Fitting a minibinder to a bacterial oxidoreductase

A surface that mixes exposed backbone, oily side chains and charged groups poses a chemical problem. A binder has to cover the nonpolar parts while repaying any polar group that it takes away from water. The site on this putative bacterial oxidoreductase was such a surface, and the binder was a 68-residue miniprotein. All structures and binding outcomes here were computed, and none was measured.

Target sequence: MNYGDFMMQKRRLGAGGPEVSAIGYGAMGLSFGYGRTVPRDQAIAILRQAVELGVTFFDTAEAYAQGANEEVVGEALAPFGRDVVIATKFGFREGNPAQGLDSRPERIRAVAEASLRRLRRDRIDLFYQHRVDPAVPIEEVAGTVAALIAEGKVAHFGLSEAGVATIRRAHAVCPVPRCKASIRCSGASPRRKSCPACASWASRWCPSARWARAS

Starting binder: MINISALVPDVRPRPGRDEVSARRTYVSREGDDIVEYELDITLRRIDDDGNYMLSITQREIRRYPARR

A model of the two together, with the target as the first chain:
Amino acid sequence: MNYGDFMMQKRRLGAGGPEVSAIGYGAMGLSFGYGRTVPRDQAIAILRQAVELGVTFFDTAEAYAQGANEEVVGEALAPFGRDVVIATKFGFREGNPAQGLDSRPERIRAVAEASLRRLRRDRIDLFYQHRVDPAVPIEEVAGTVAALIAEGKVAHFGLSEAGVATIRRAHAVCPVPRCKASIRCSGASPRRKSCPACASWASRWCPSARWARAS
Amino acid sequence: MINISALVPDVRPRPGRDEVSARRTYVSREGDDIVEYELDITLRRIDDDGNYMLSITQREIRRYPARR
């Protein structure tokens, strides 16, 4: 069963990368809860059904329930191996948006290692800076991710919220085939008392084609 | 266990809309309880190149003992 012909069109993720569906799945809402939370089994079933519908791109983050979202995504998608592409994000202190930003090189590495474990993968397909950290030059962030790419732990680097000038600086150090840009989100954020990052998941894609074509 | 494919027809891209949503409730038996869930499915356009992000949120809204 498909979303029809237009829904599952494929495009390539970066030069030489795998094809991905035009519809990605944003996993943040699976960690959204009021009082009694959704059982893990149901979240896993939803993710697996998305794969069966032809979705091959999945977006998560350390900030989504401080890694718990990544664990659910990792378990759900493990059976599909290379047939799915997983993006995750770094950049919040202790993985908690309420505690501020932290994109120091040593923190980025720690997040990558933890995300690999939670996702049950030896490589993160797309690793985003969740939000630009003014305290750390973007070149240092990009250089750190470039090193992770050289080590085989990350396939591609992205920026979730960055202006054009910042993207250009980052790209010169570590090519950015796809980023999430700040886009005004018209949908209501789920009301949550403690997780600002949960409010912005759906509106932050910056297509790599925009960066590559508009040079 | 929710079957999201039954909800797909309600969330399709529409001209002039950046976001389409559908909301449904469903009931699940969990042990000796009947649990009601609210499901919110959102499809949001994320660029001008035909890329979309599907998101599903789910929350428990009511729980009561199963009737025999």

In the starting model, the binder's first residues lay against the target helix carrying Q42, I46, Q49 and L53, while its third strand paired with the target's backbone from A22 to G26. Each round altered the parent sequence, meaning the best design up to that point.

The first round made the substitution I2S, and the predicted grip on the target loosened. The binder's I2 had rested against the target's I46, with a backbone hydrogen bond to Q49. With serine, the binder could not be placed reliably, which suggests that the nonpolar side chain helped to anchor it.

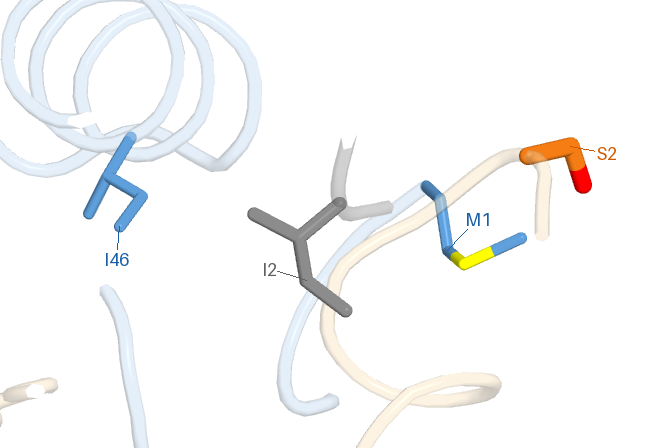
I2S laid onto the parent's pose near the target's M1 and I46, with the old side chain gray, the new one orange and target residues blue. Here and below, any dashes link polar atoms that lie close in one sampled model; a bond that most other predictions lack is treated as absent in the text.

Y26S seemed to do nothing for predicted binding. The tyrosine, on the binder's first strand, had hydrogen-bonded to the target's Q42, and serine found no lasting partner. The pose shifted and the backbone of binder G50 bonded to target R11, perhaps offsetting the loss.

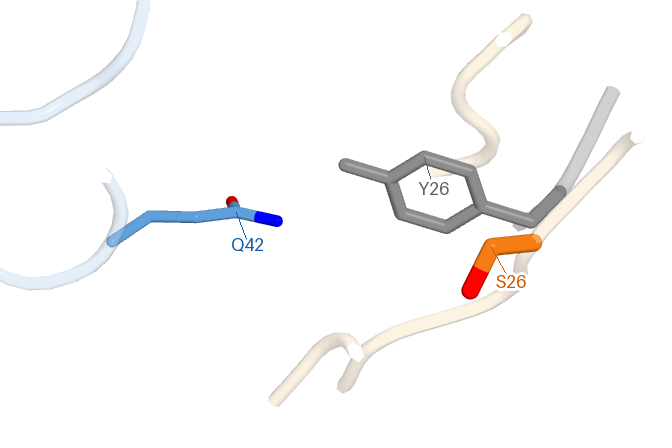
Y26S beside the target's Q42.

I4L was compared with the parent sequence next, and its predicted binding was judged better. At this position in the binder's helix, leucine kept isoleucine's backbone hydrogen bond to target Q49 and its contacts with Q49 and L53, and also reached A50. Branching farther from the backbone probably let it cover more of the target helix. L4 was carried forward.

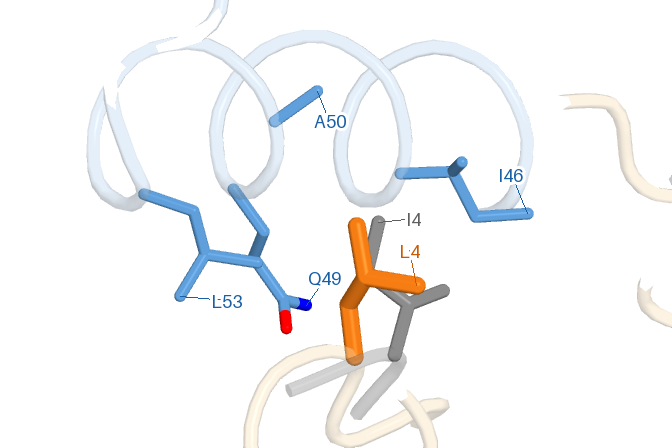
I4L with the target's I46, Q49, A50 and L53.

A look at I2E suggested that it hurt predicted binding badly. Glutamate lost isoleucine's contact with target I46 and the backbone bond to Q49, which it now only grazed. The pose moved, and binder I56 also left I46. Like serine, a carboxylate was presumably a poor cover for that oily side chain.

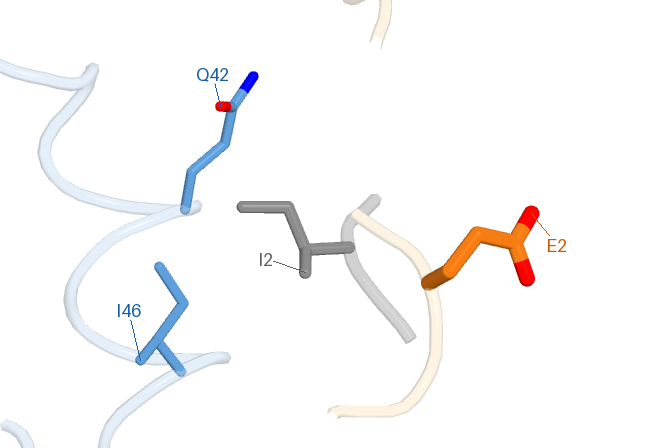
I2E with the target's Q42 and I46.

The binder bearing V8N was predicted to engage the target less tightly than its parent. The helical valine had touched the target's Y3 and L53. Asparagine met N2 and Y3 and hydrogen-bonded to the Y3 backbone, but gave up L53, while binder I56 lost target I46. The new bond apparently did not repay the lost nonpolar contact.

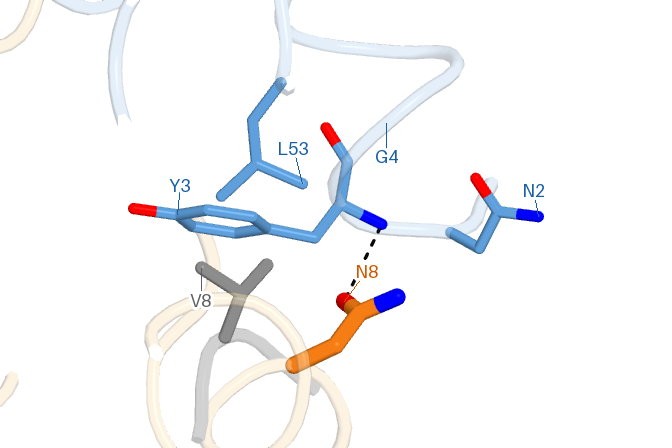
V8N among the target's N2, Y3, G4 and L53.

The binder was then altered by P9E and Y52F together, and its modelled grip tightened. Position 9, in the helix, had no consistent target contact before or after. On the third strand, F52 kept tyrosine's contact with target F6 and its backbone bonds to A22 and G24, and added I23. A ring without a hydroxyl may suit those nonpolar neighbors, but neither substitution was tested alone. Both entered the parent sequence.

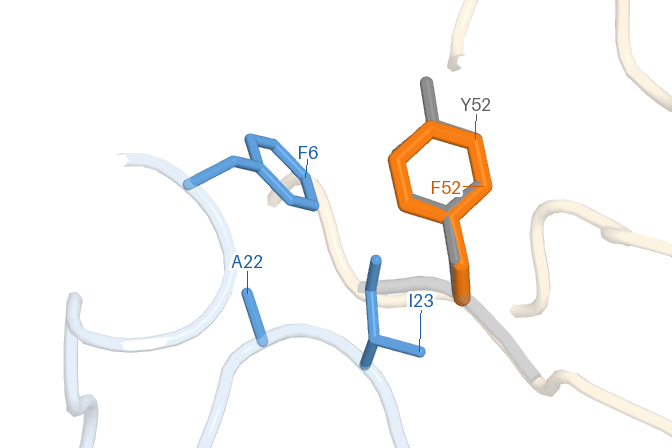
Y52F with the target's F6, A22 and I23.

The pair R59L and E60D seemed to do serious harm to predicted binding. On the binder's third strand, R59 had only brushed target Y34 and R36, while E60 formed a salt bridge with R36. In the shifted pose, L59 lay against A45 and I46 with a backbone bond to Q42, and D60 scarcely reached Q42. The bridge was gone, and binder I2 lost its hold on the target helix. Leucine may have competed for that patch, though the blame could not be divided.

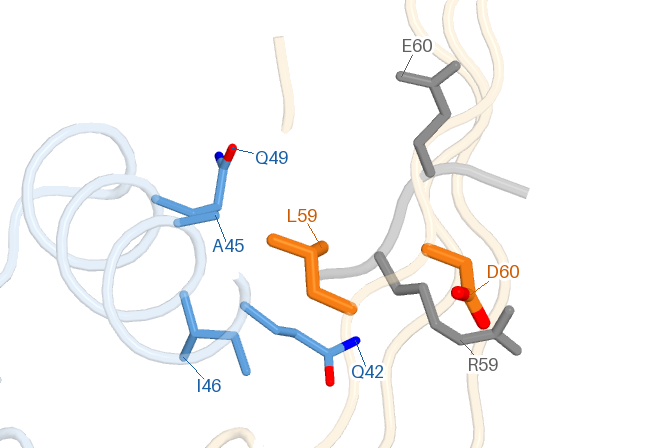
R59L and E60D near the target's Q42, A45, I46 and Q49, with the old binder laid onto the new pose.

When E30L was set against the parent, its predicted binding was judged equivalent. The first-strand glutamate had just skimmed target P39, and leucine made no regular contact. A nonpolar side chain presumably gains little with nothing to cover. The parent stayed, as it did after every tie.

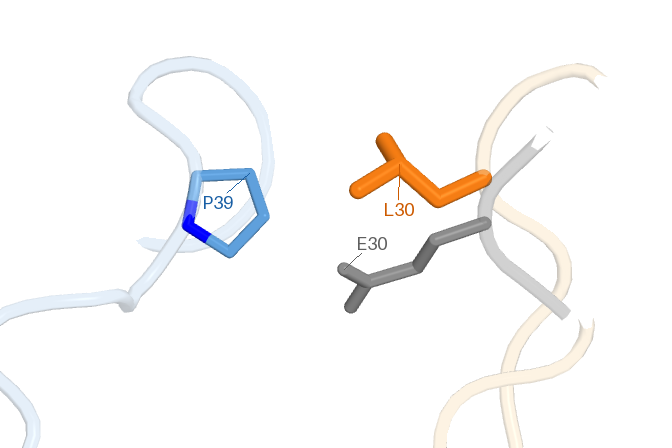
E30L near the target's P39.

D47N looked neutral for predicted binding. This binder loop traded its salt bridge with target R178 for a contact with C179. As the pose shifted, binder D48 and N51 met target K180 and L13, while hydrogen bonds to R11 disappeared. The loop seemed able to settle in more than one way.

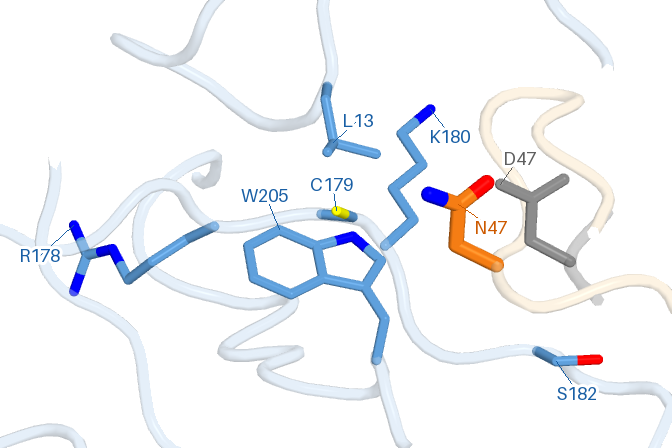
D47N with the target's L13, R178, C179 and K180.

The binder carrying R12F and D47E was expected to hold the target less tightly than its parent. Loop residue R12 had leaned on target Y3, whereas phenylalanine only grazed target M1. E47 kept aspartate's charge but lost the R178 bridge, and hydrogen bonds from binder V11 to Y3 and N51 to R11 also went. Since D47N had shed the bridge harmlessly, R12F was a suspect, but it was never isolated.

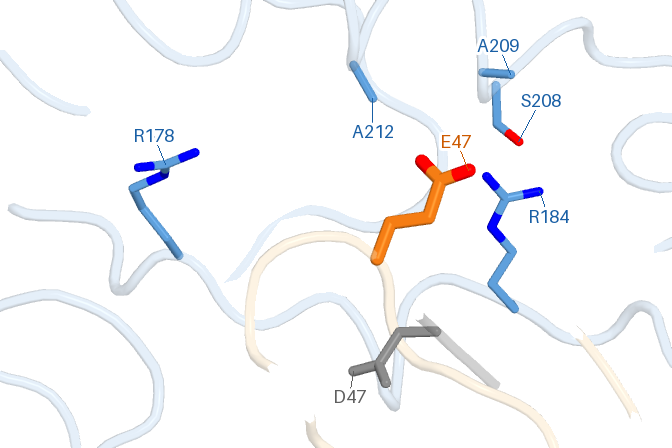
D47E with the target's R178, R184, S208, A209 and A212.

With F52V, the binder's predicted grip loosened. Valine preserved the backbone bonds to target A22 and G24 and the contact with I23, but lost F6, and the pose shifted. Tyrosine and phenylalanine had both reached F6, so a large ring probably added something that strand pairing could not supply.

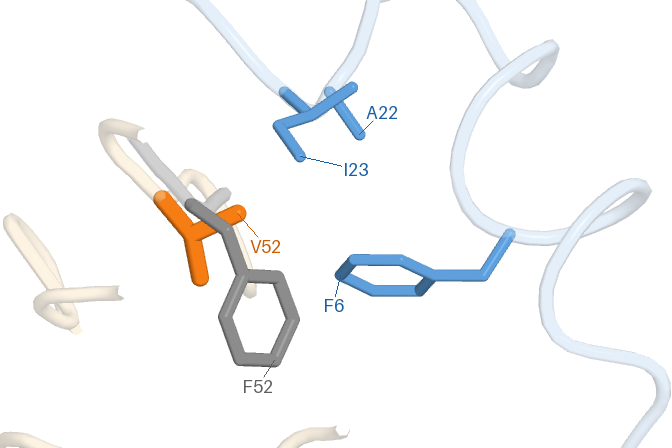
F52V with the target's F6, A22 and I23.

P13A appeared very damaging to predicted binding. The proline, in the loop after the binder's helix, had touched target Y3, and alanine made no lasting contact. The pose changed, and the distant binder I2 lost target Q42, I46 and Q49. Proline restricts the backbone, so it may have held the whole N-terminal segment in place.

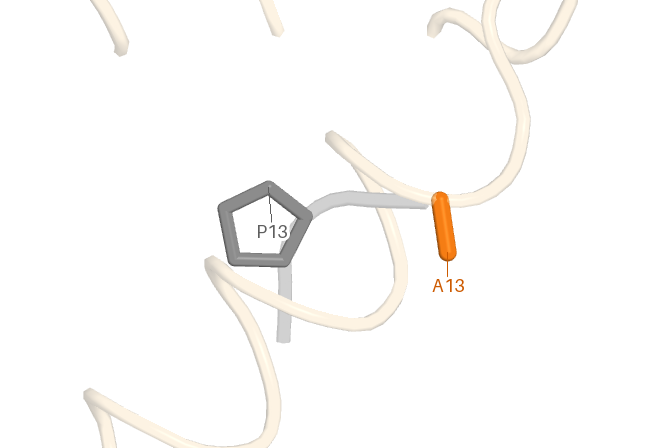
P13A with the old binder laid onto the new pose and no target residue close enough to draw.

Weighed against the parent, T57D came out equivalent in predicted binding. The third-strand threonine had only brushed target G29, and aspartate brushed G29 and F32. Binder Q58 gained a hydrogen bond to target Q42, to no evident benefit. Position 57 was probably too peripheral for the new charge to matter.

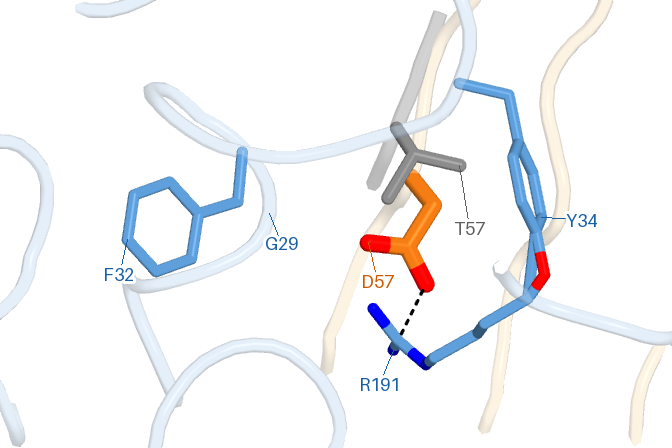
T57D near the target's G29, F32, Y34 and R191.

R63Y, too, seemed neutral for predicted binding. Arginine on the binder's third strand had sat near the like-charged target R36, and tyrosine lay against that residue instead. Removing a repulsion and adding a contact might be expected to help, and the contacts did not explain why it made no difference.

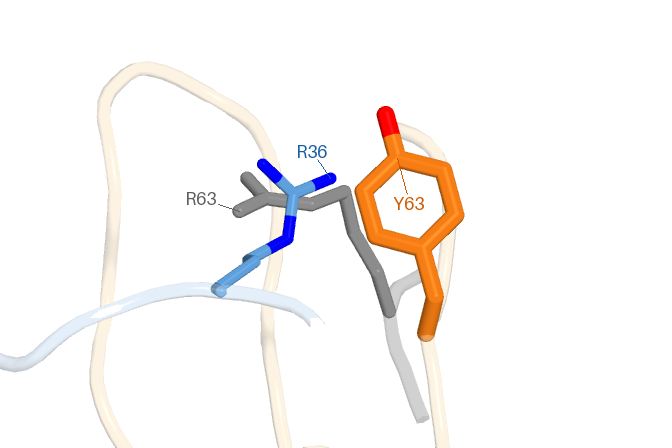
R63Y beside the target's R36.

The binder bearing M1Q was predicted to engage the target far less tightly than its parent. Its first methionine had lain across target Q42 and A45, and with glutamine no dependable pose emerged. The two side chains are similar in length, so the loss of nonpolar character was the likely cause.

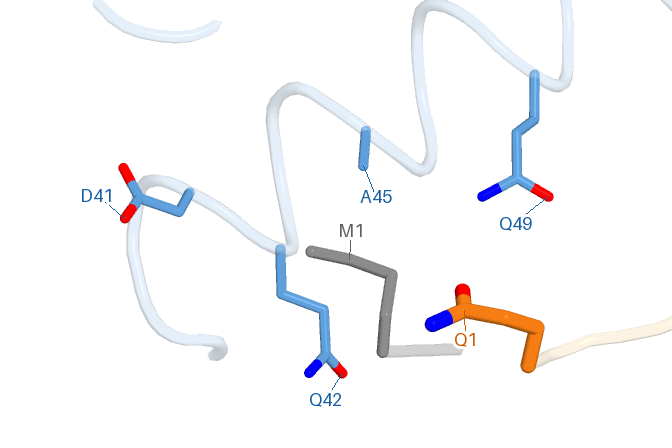
M1Q laid onto the parent's pose near the target's D41, Q42, A45 and Q49.

The Q58F substitution tightened the binder's computed grip. The third-strand glutamine had touched target V38, and phenylalanine spanned both V38 and I46. Binder I2 also gained a backbone bond to Q42, although V11 lost its bond to Y3. The ring probably covered this nonpolar patch better than an amide could, and F58 joined the parent sequence.

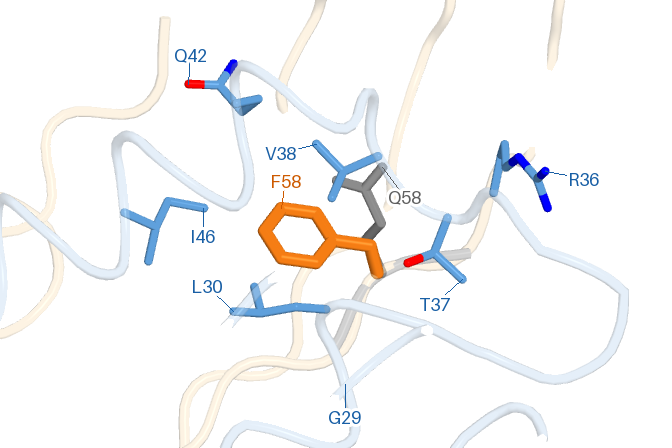
Q58F with the target's L30, V38, Q42 and I46.

D49E seemed to do nothing for predicted binding. The binder's loop aspartate had formed a salt bridge with target R204. The longer glutamate instead touched K180 and made a backbone bond to R11, apparently an even trade.

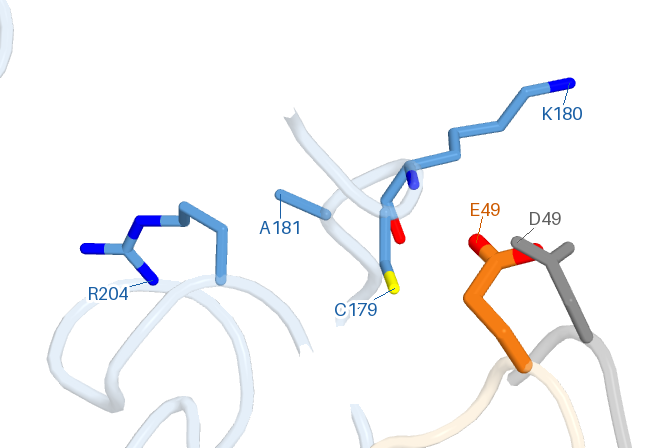
D49E with the target's C179, K180, A181 and R204.

The best design overall carried I4L, P9E, Y52F and Q58F. Its modelled interface was confident, and it was predicted to bind far better than the starting binder.

Final binder: MINLSALVEDVRPRPGRDEVSARRTYVSREGDDIVEYELDITLRRIDDDGNFMLSITFREIRRYPARR

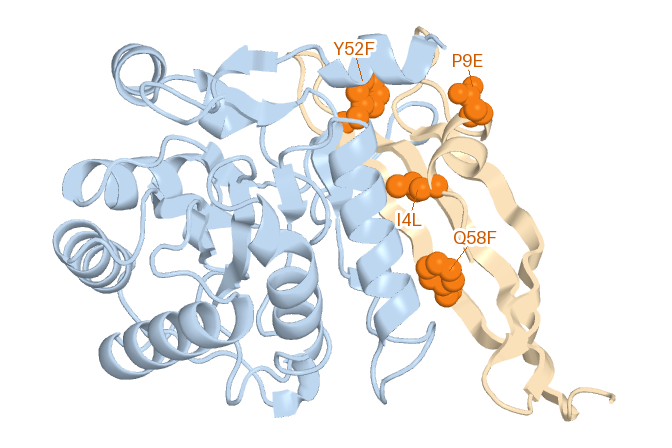
The final complex, with the target pale blue, the binder pale orange and the side chains that differ from the start as orange spheres.

For this target, the predictions favored nonpolar cover along the helix from Q42 to L53. That meant methionine at binder position 1, isoleucine at 2, leucine at 4 and phenylalanine at 58, with valine at 8 beside the target's Y3. They also favored proline at 13, backbone pairing through binder residues 52 and 54, and an aromatic ring at 52 to reach the target's F6.

Binder positions 26, 30, 47, 49, 57 and 63 each tolerated a single substitution without predicted gain, even when a hydrogen bond or salt bridge was lost. The models argued against polar side chains at 1, 2 and 8, smaller ones at 13 and 52, and the pairs R59L with E60D and R12F with D47E.